# Mutations at an antibody interface with a putative Se/S carrier protein-like domain

The target is a bacterial putative Se/S carrier protein-like domain-containing protein.

Target sequence: MNQGVVLFHTTTSALRAEKILQKIGLTVKLIPTPRELSSDCGIALRFQLTDREAVEKGLTEAGVDAEIHIMNSAG

Starting antibody Fv, with heavy (HC) and light (LC) chains each numbered sequentially: VH: EVKLEESGGGLVQPGGSMKLSCAASGFTFSDYAMNWVRQSPEKGLEWVAEIDNFGDKPAIYYAESVKERFTILRDDSKSSVYLQMNSLRAEDTGIYYCSRELFGKSPSSFFYLDVWGAGTTVTVSS VL: DIQMTQSPTSLSASVGETVTITCRTSENIDNKLTWYQQKQGKSPQVLVYNTNNLEDGVPSRFSGSGSGTQYSLKINSLQPEDFGTYYCQHLKSVPWTFGGGTKLEIK

In silico complex, binder last:
Amino acid sequence: MNQGVVLFHTTTSALRAEKILQKIGLTVKLIPTPRELSSDCGIALRFQLTDREAVEKGLTEAGVDAEIHIMNSAG
Amino acid sequence: EVKLEESGGGLVQPGGSMKLSCAASGFTFSDYAMNWVRQSPEKGLEWVAEIDNFGDKPAIYYAESVKERFTILRDDSKSSVYLQMNSLRAEDTGIYYCSRELFGKSPSSFFYLDVWGAGTTVTVSS
Amino acid sequence: DIQMTQSPTSLSASVGETVTITCRTSENIDNKLTWYQQKQGKSPQVLVYNTNNLEDGVPSRFSGSGSGTQYSLKINSLQPEDFGTYYCQHLKSVPWTFGGGTKLEIK
């Protein structure tokens, strides 16, 4: 139920991150950047919080510059 | 015509080194991730390595059996992908194919290897 | 690694028959399975991707189905050109492992 969101500086980084994370088997989706957050490109990546460590590792190893945020269902 | 052509195979002794090449034509090479797959009678088809198409720092993946011995490289200016193979073993013997990776998103994201070359044969033998 | 168990290992059939080849996976692969045909002396060719999508130019007598950990390739009304070896591959996560193959021979 609880999900995280990754923010990017470019659309290219967002598209690359989706492909990389899916290649390692994660369930992720590109979404419009949530209103309570801001980024340089308007596209974010949503992931399941249980996958947070794998997301961080996958993006770091690929050199993707990104910010990870936790999204609570209370908002 | 979309085409992949491997070269560089041959006979090599255990512990030796070999570099395979794959030349691509008929498509925009820089738009695609590329893969190496090998085939032997004993093990059938085995995925070996992938290099993605993201410029300065491509993501690279290896099968565990070849990790730290093989290096996949690409040169977009030559529309080519390479496989440097070091510390070769008898079990590396087989036909080596390069293949183009297609990524699609409808209805959900998926990958498959849509174009294969004819292969180049590597024989590791004393 | 996700293990792929393909059955049968070999199969003899006559032209005009219908055959089914199966592929079982050690874990759910979310329909991310591709079928290949390999004729003697040639490289593999894609038949069906993502479980049930025919590659362009593949005859409609081929069909794929399945979900979760069990997948099938069905070939209706076999033709002489269908004899060869068939492989499944999962594309869920690297490493992208293949099944052991099914050799389809003329009876």

All structures and binding outcomes described here are computational predictions, not measurements.

## The heavy-chain loops and the target's charged helix

Trial 1 introduces HC Glu50→Arg + HC Phe54→Pro into CDR-H2 and is predicted to bind far worse than the starting design, the initial parent sequence. In the parent, HC Glu50 forms a salt bridge with target Lys23, and HC Phe54 packs against target Arg16. The variant has no reliable pose, plausibly because arginine repels the lysine or proline distorts the loop.

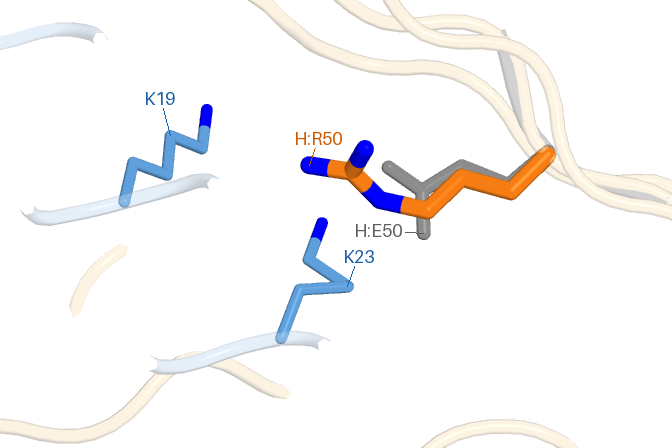
HC Glu50→Arg overlaid on the parent's pose, with the old side chain gray, the new one orange and target Lys19 and Lys23 blue. Here and below, any dashes link polar atoms that lie close in one sampled model; the discussion ignores those that don't recur across predictions.

Trial 2, HC Ser109→Arg + HC Phe111→Trp in CDR-H3, leaves predicted binding about the same. The arginine trades a hydrogen bond to target Gln22 for a salt bridge with Glu18, while tryptophan covers target Lys19, Gln22 and Lys23 as phenylalanine did. HC Lys105 loses its own bridge to Glu18, so the gain may simply be offset. The parent is retained.

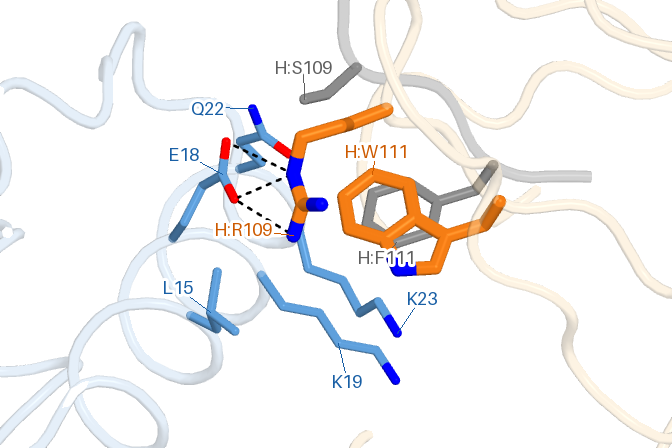
HC Ser109→Arg + HC Phe111→Trp beside target Glu18, Lys19, Gln22 and Lys23.

Trial 3 combines HC Asn53→Ser + HC Phe54→Leu + HC Ala59→Arg + HC Ser109→Glu and is predicted to bind much worse. No dependable pose emerges. HC Asn53 and HC Ala59 only graze the target in the parent, but arginine at the latter site would bring bulk and like charge toward target Arg16. The lost aromatic ring is another possible cause.

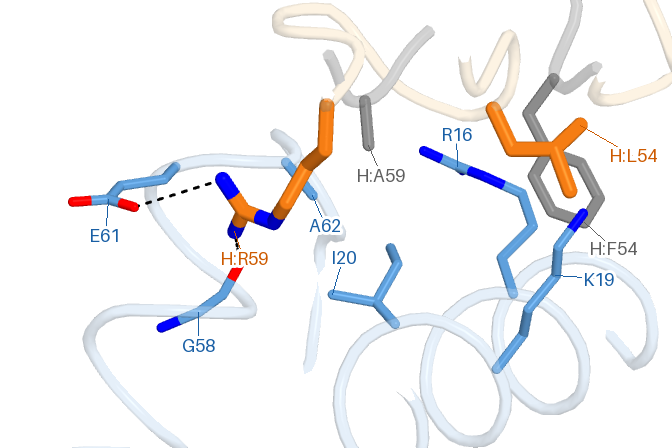
HC Phe54→Leu + HC Ala59→Arg near target Arg16, Lys19 and Ile20.

With HC Ser109→Glu + LC Val94→Glu, trial 4 is also predicted to bind far worse. In the parent, LC Val94 of CDR-L3 rests against target Lys23 and hydrogen-bonds to it backbone to backbone. The variant's placement is uncertain, but one glutamate may disturb this close fit while the other repels target Glu18.

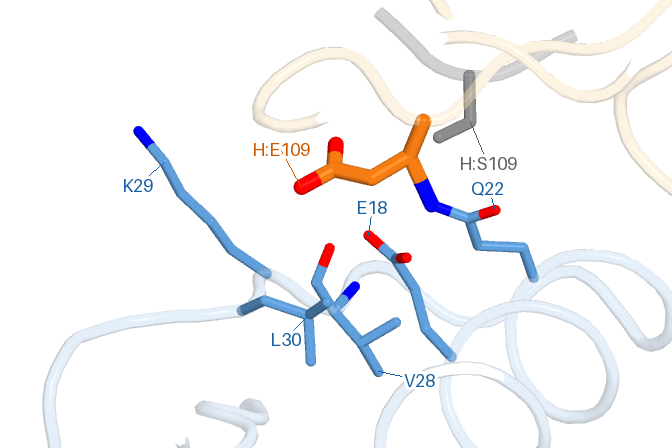
HC Ser109→Glu near target Glu18 and Gln22.

Trial 5, HC Asn53→Leu + HC Phe54→Tyr, makes little difference to predicted binding. Tyrosine preserves the packing on target Arg16, whose flat guanidinium group suits an aromatic partner, and leucine makes no stable contact. HC Asp52 gains a salt bridge with target Lys19, but LC Ser93 and LC Val94 lose packing. Neither mutation is kept.

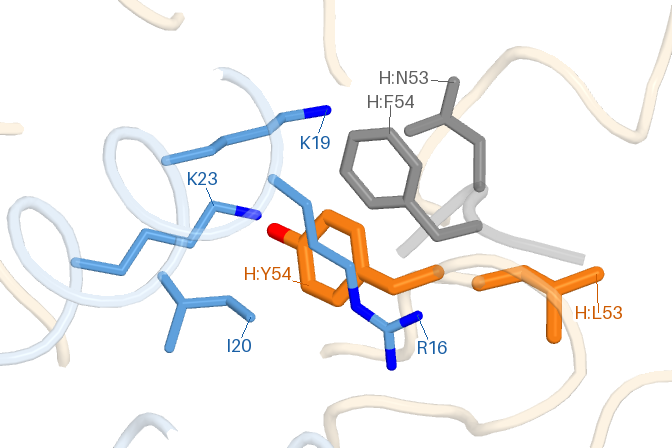
HC Asn53→Leu + HC Phe54→Tyr with target Arg16 and Lys19.

For trial 6, HC Asp52→Leu + LC Val94→Glu, the prediction is much worse binding. Leucine cannot replace the salt bridge between HC Asp52 and target Arg16, and no pose is well supported. Because the LC glutamate also appears in trial 4, the lost bridge cannot take sole blame.

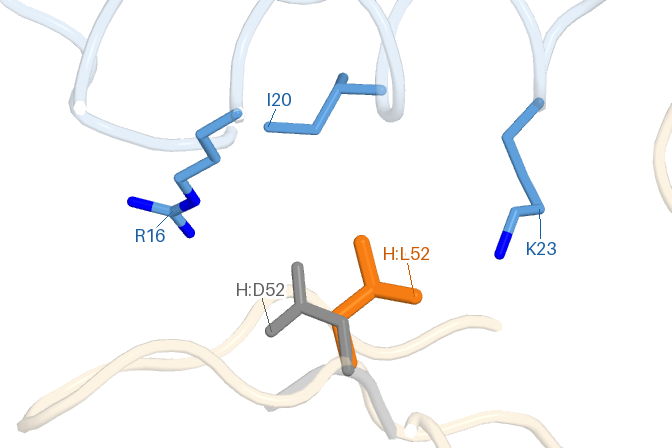
HC Asp52→Leu superimposed on the parent's pose near target Arg16.

Trial 7 makes HC Phe103→Trp + HC Phe111→Arg and is predicted to bind far worse. Both CDR-H3 phenylalanines originally lie against target Lys19, and HC Phe111 also covers Gln22 and Lys23. The variant's pose is unresolved, although placing arginine between two target lysines is a likely liability.

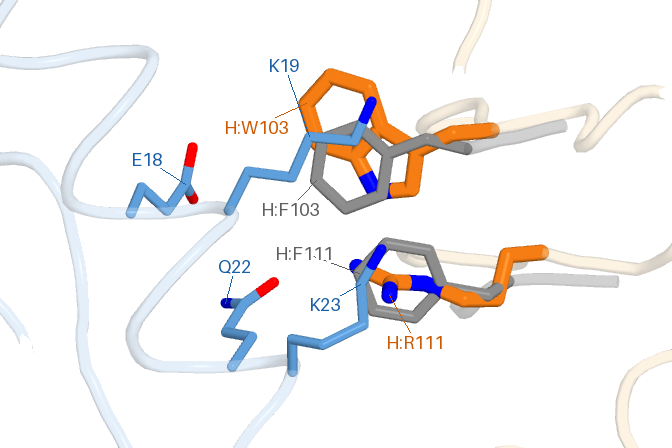
HC Phe103→Trp + HC Phe111→Arg overlaid on the parent's pose beside target Lys19, Gln22 and Lys23.

Trial 8, HC Lys57→Asp + HC Ser109→Gln, is predicted to bind worse. The CDR-H2 aspartate keeps the backbone hydrogen bond to target Arg16, and glutamine packs against and hydrogen-bonds to target Glu18 and Gln22. These apparently favorable contacts do not explain the decline.

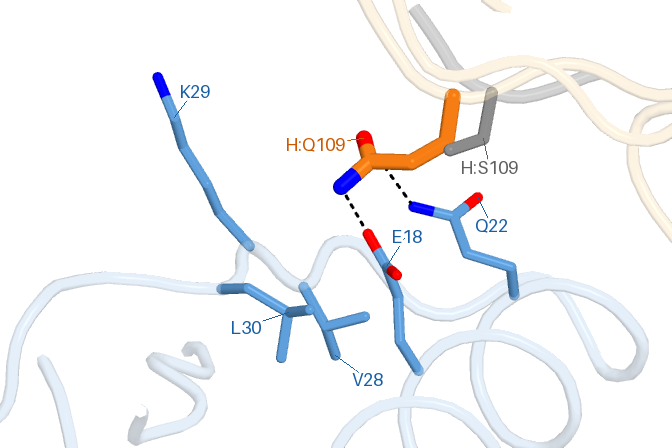
HC Ser109→Gln alongside target Glu18 and Gln22.

Trial 9 brings together HC Asp52→Trp + HC Ala59→Val + LC Lys92→Leu + LC Val94→Gln, and predicted binding is far worse. The mutations remove the acid facing target Arg16, add bulk near Ile20 and alter the CDR-L3 residues that hydrogen-bond to the backbone of target Lys23 and Gly25. Without a trustworthy pose, their effects cannot be separated.

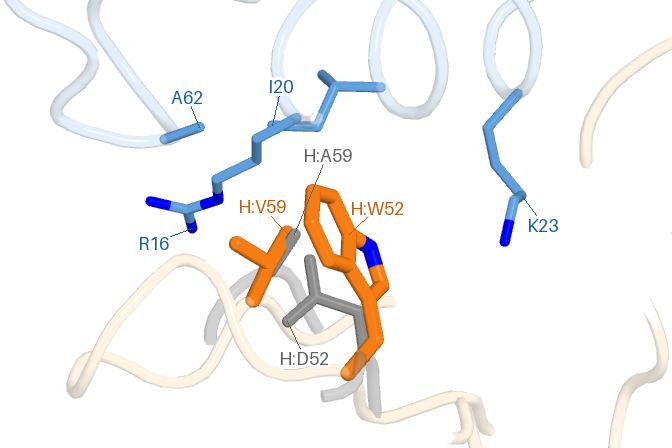
HC Asp52→Trp + HC Ala59→Val laid onto the parent's pose near target Arg16 and Ile20.

## CDR-H3 and CDR-L3 around target Lys19 and Lys23

Trial 10, HC Glu101→Leu + HC Phe103→Asp, is predicted to bind better. Leucine gives up a CDR-H3 salt bridge to target Lys23, whereas aspartate adds one to Lys19 while still packing against it. Framework residue HC Tyr61 gains packing on target Ile24, and HC Lys105 loses its bridge to Glu18. Pairing the charge of Lys19 plausibly outweighs the losses. This variant becomes the parent sequence.

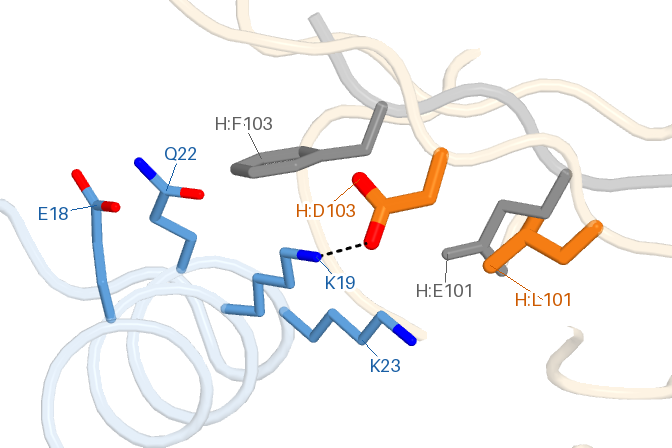
HC Glu101→Leu + HC Phe103→Asp with target Lys19 and Lys23.

In trial 11, HC Asp103→Phe + LC Ser93→Asn is predicted to bind much worse. The restored phenylalanine packs on target Lys19 without the salt bridge, and asparagine settles against target Gly25, which serine only brushes. Although HC Lys105 regains target Glu18, CDR-H3 now bridges neither target lysine, which may explain the drop.

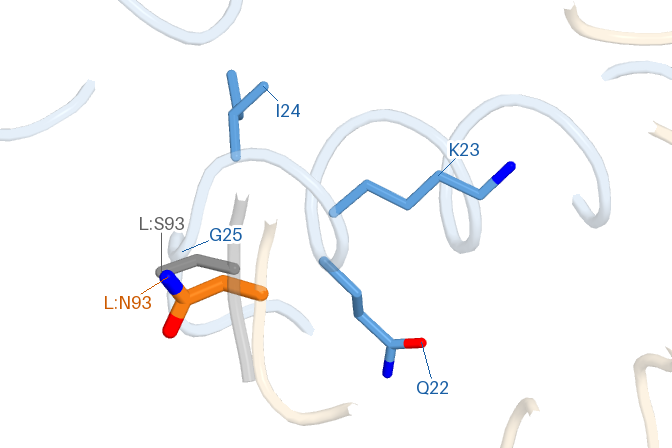
LC Ser93→Asn beside target Lys23, Ile24 and Gly25.

Trial 12 tests HC Phe111→Asn + LC Ser93→Leu and is predicted to bind far worse. The small, polar asparagine abandons the ring's packing on target Lys19 and Lys23. Leucine reaches target Gly25, but this apparently cannot compensate for uncovering the lysines' hydrocarbon stems.

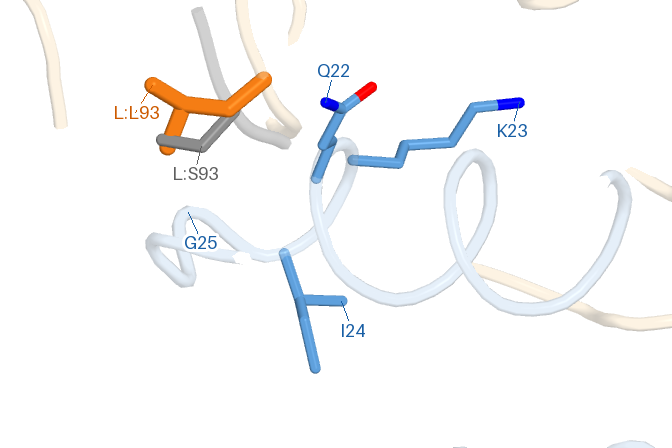
LC Ser93→Leu next to target Lys23, Ile24 and Gly25.

For trial 13, HC Ser109→Asn + HC Phe111→Tyr, the model predicts better binding. Asparagine hydrogen-bonds to target Glu18, where the parent's serine only skims Gln22. Tyrosine keeps a ring on target Lys23, though no longer on Lys19. The short amide may supply a useful bond, but its contribution is not isolated. Both mutations enter the parent sequence.

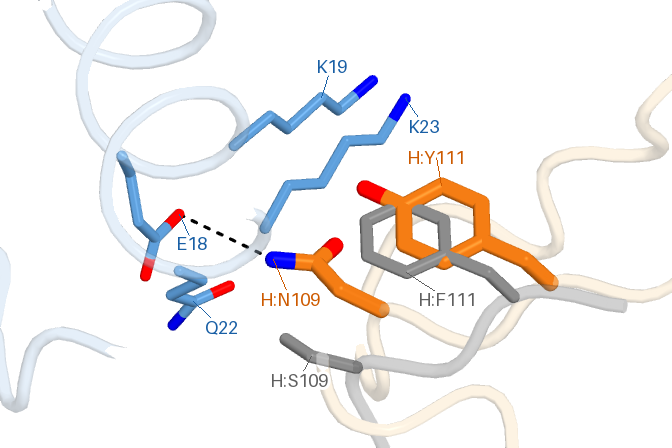
HC Ser109→Asn + HC Phe111→Tyr with target Glu18, Lys19, Gln22 and Lys23.

## The rim of the interface, from target Arg16 to Gly25

Trial 14 carries HC Phe54→Leu + HC Asp103→Gly + HC Asn109→Thr + LC Ser93→Asn and is predicted to bind far worse. Leucine still contacts target Arg16, and the LC asparagine packs on Gly25. Glycine and threonine, however, forfeit the salt bridge to target Lys19 and the hydrogen bond to Glu18, probably weakening the hold of CDR-H3.

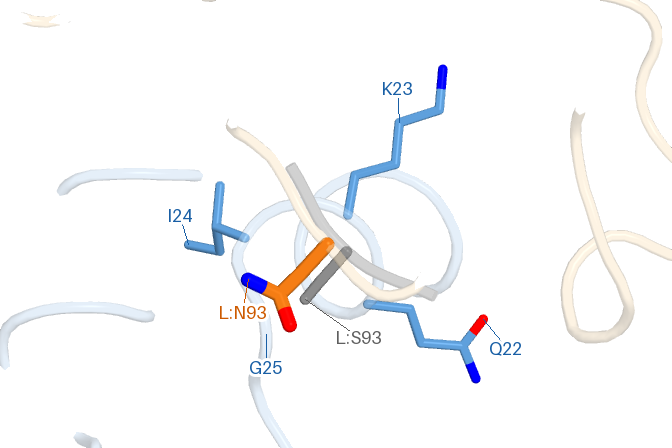
LC Ser93→Asn near target Gln22, Lys23 and Gly25.

Trial 15, HC Phe54→Gly + HC Pro58→Val + HC Tyr111→Ser + LC Ser93→Asn, likewise yields much worse predicted binding. The rings against target Arg16 and Lys23 disappear, as does the salt bridge from HC Asp52 to Arg16. The CDR-H2 valine, like the proline before it, scarcely meets the target. Asparagine packs on target Lys23 and Gly25, evidently too little to offset the other changes.

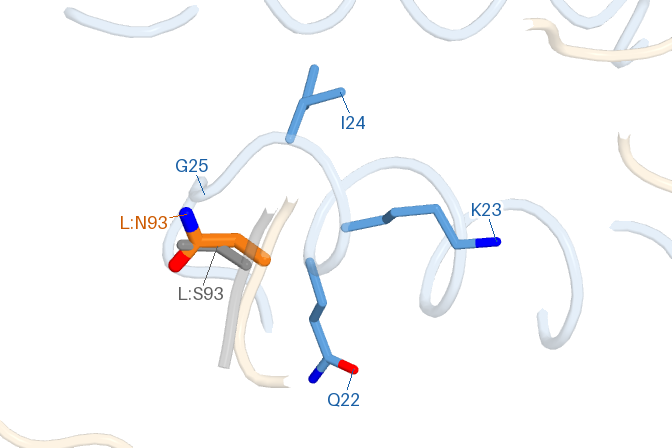
LC Ser93→Asn against target Lys23 and Gly25.

With HC Leu101→Gln + HC Asn109→Met, trial 16 is predicted to bind worse. Glutamine, like leucine, makes only glancing contact with target Lys23. Methionine cannot donate the hydrogen bond to target Glu18, and that loss is the likelier cause.

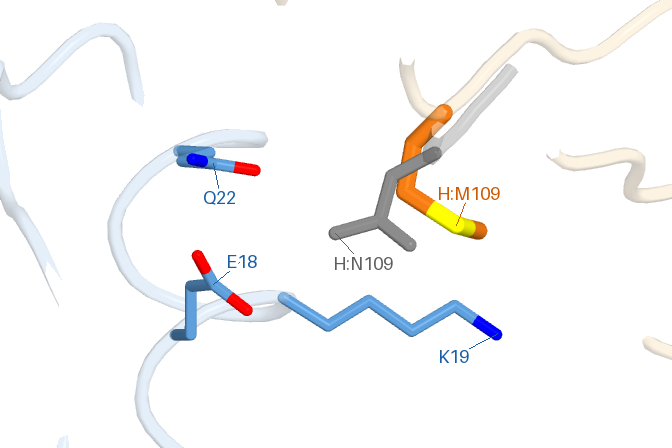
HC Asn109→Met near target Glu18, Lys19 and Gln22.

Trial 17 introduces HC Phe54→Tyr + HC Leu101→Glu + HC Lys105→Ser + LC Ser93→Tyr and is predicted to bind better. Glutamate restores the salt bridge to target Lys23, so CDR-H3 now pairs with both lysines, and serine removes a positive charge near target Lys19. The HC tyrosine maintains packing on target Arg16, while the LC tyrosine lies against Lys23 and Gly25. Improved charge complementarity is a reasonable explanation, though no mutation is tested alone. All are carried into the parent sequence.

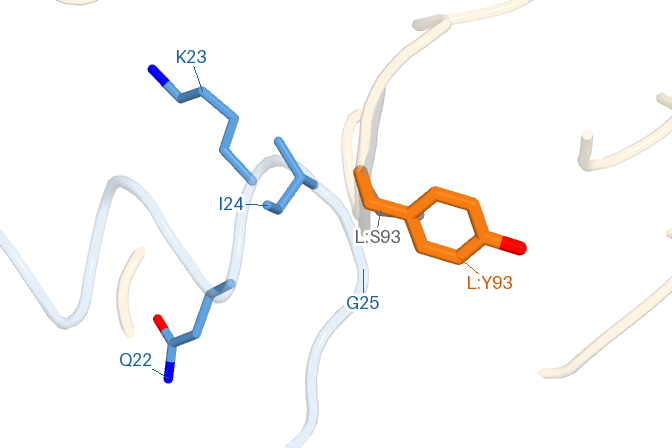
LC Ser93→Tyr beside target Lys23 and Gly25.

Trial 18, HC Tyr54→Leu + HC Tyr111→Thr, is predicted to bind worse. Leucine still packs on target Arg16, but threonine loses Lys23, and HC Asn109 releases target Glu18 and Lys19. The ring at HC 111 may therefore also help position its loop. The parent is retained.

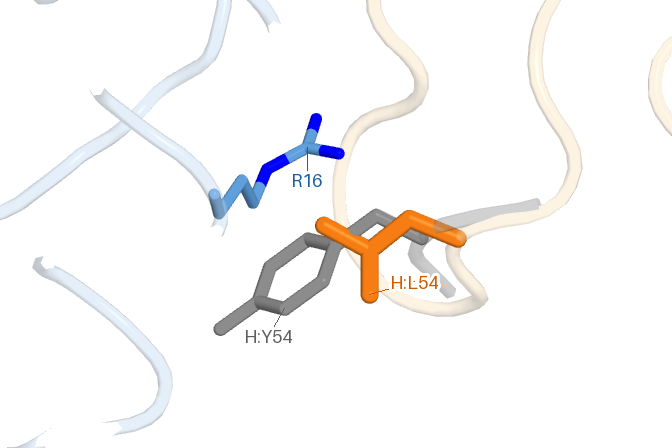
HC Tyr54→Leu next to target Arg16.

## The interface as a whole

The best design is that of trial 17, which has a confidently modelled interface and is predicted to bind far better than the starting antibody.

Final sequence: VH: EVKLEESGGGLVQPGGSMKLSCAASGFTFSDYAMNWVRQSPEKGLEWVAEIDNYGDKPAIYYAESVKERFTILRDDSKSSVYLQMNSLRAEDTGIYYCSRELDGSSPSNFYYLDVWGAGTTVTVSS VL: DIQMTQSPTSLSASVGETVTITCRTSENIDNKLTWYQQKQGKSPQVLVYNTNNLEDGVPSRFSGSGSGTQYSLKINSLQPEDFGTYYCQHLKYVPWTFGGGTKLEIK

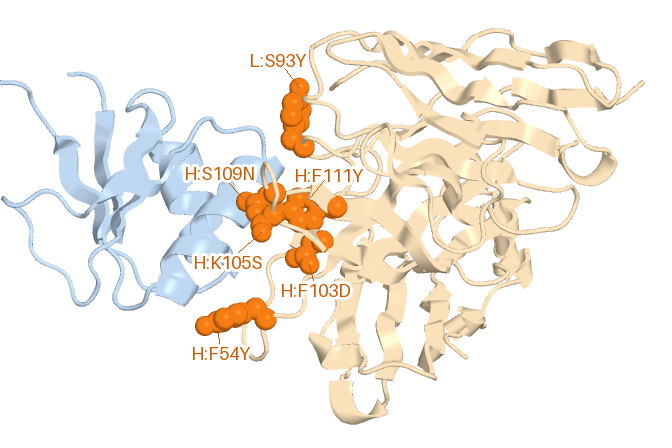
The final complex, with the target pale blue, the antibody pale orange and side chains that differ from the start as orange spheres.

The predictions favor a binder that meets the target's basic helix with both acids and aromatic rings. Target Lys23 is central: HC Glu50 and HC Glu101 pair with its charge, HC Tyr61, HC Tyr111, LC Tyr93 and LC Trp96 pack around it, and LC Val94 binds its backbone. Target Lys19 favors an acid at HC 103. Target Arg16 is served by HC Asp52 and by phenylalanine or tyrosine at HC 54, while Glu18 and Gln22 suit the short amide of HC Asn109.

The predictions disfavor positive charge facing the target lysines, loss of the acid at HC 52, non-aromatic residues at HC 54 or HC 111, and glutamate or glutamine at LC 94. Since every trial combines mutations, these preferences remain inferences. Added contacts alone do not ensure better predicted binding, and the favored design pairs each of these basic residues with an acid while retaining aromatic packing.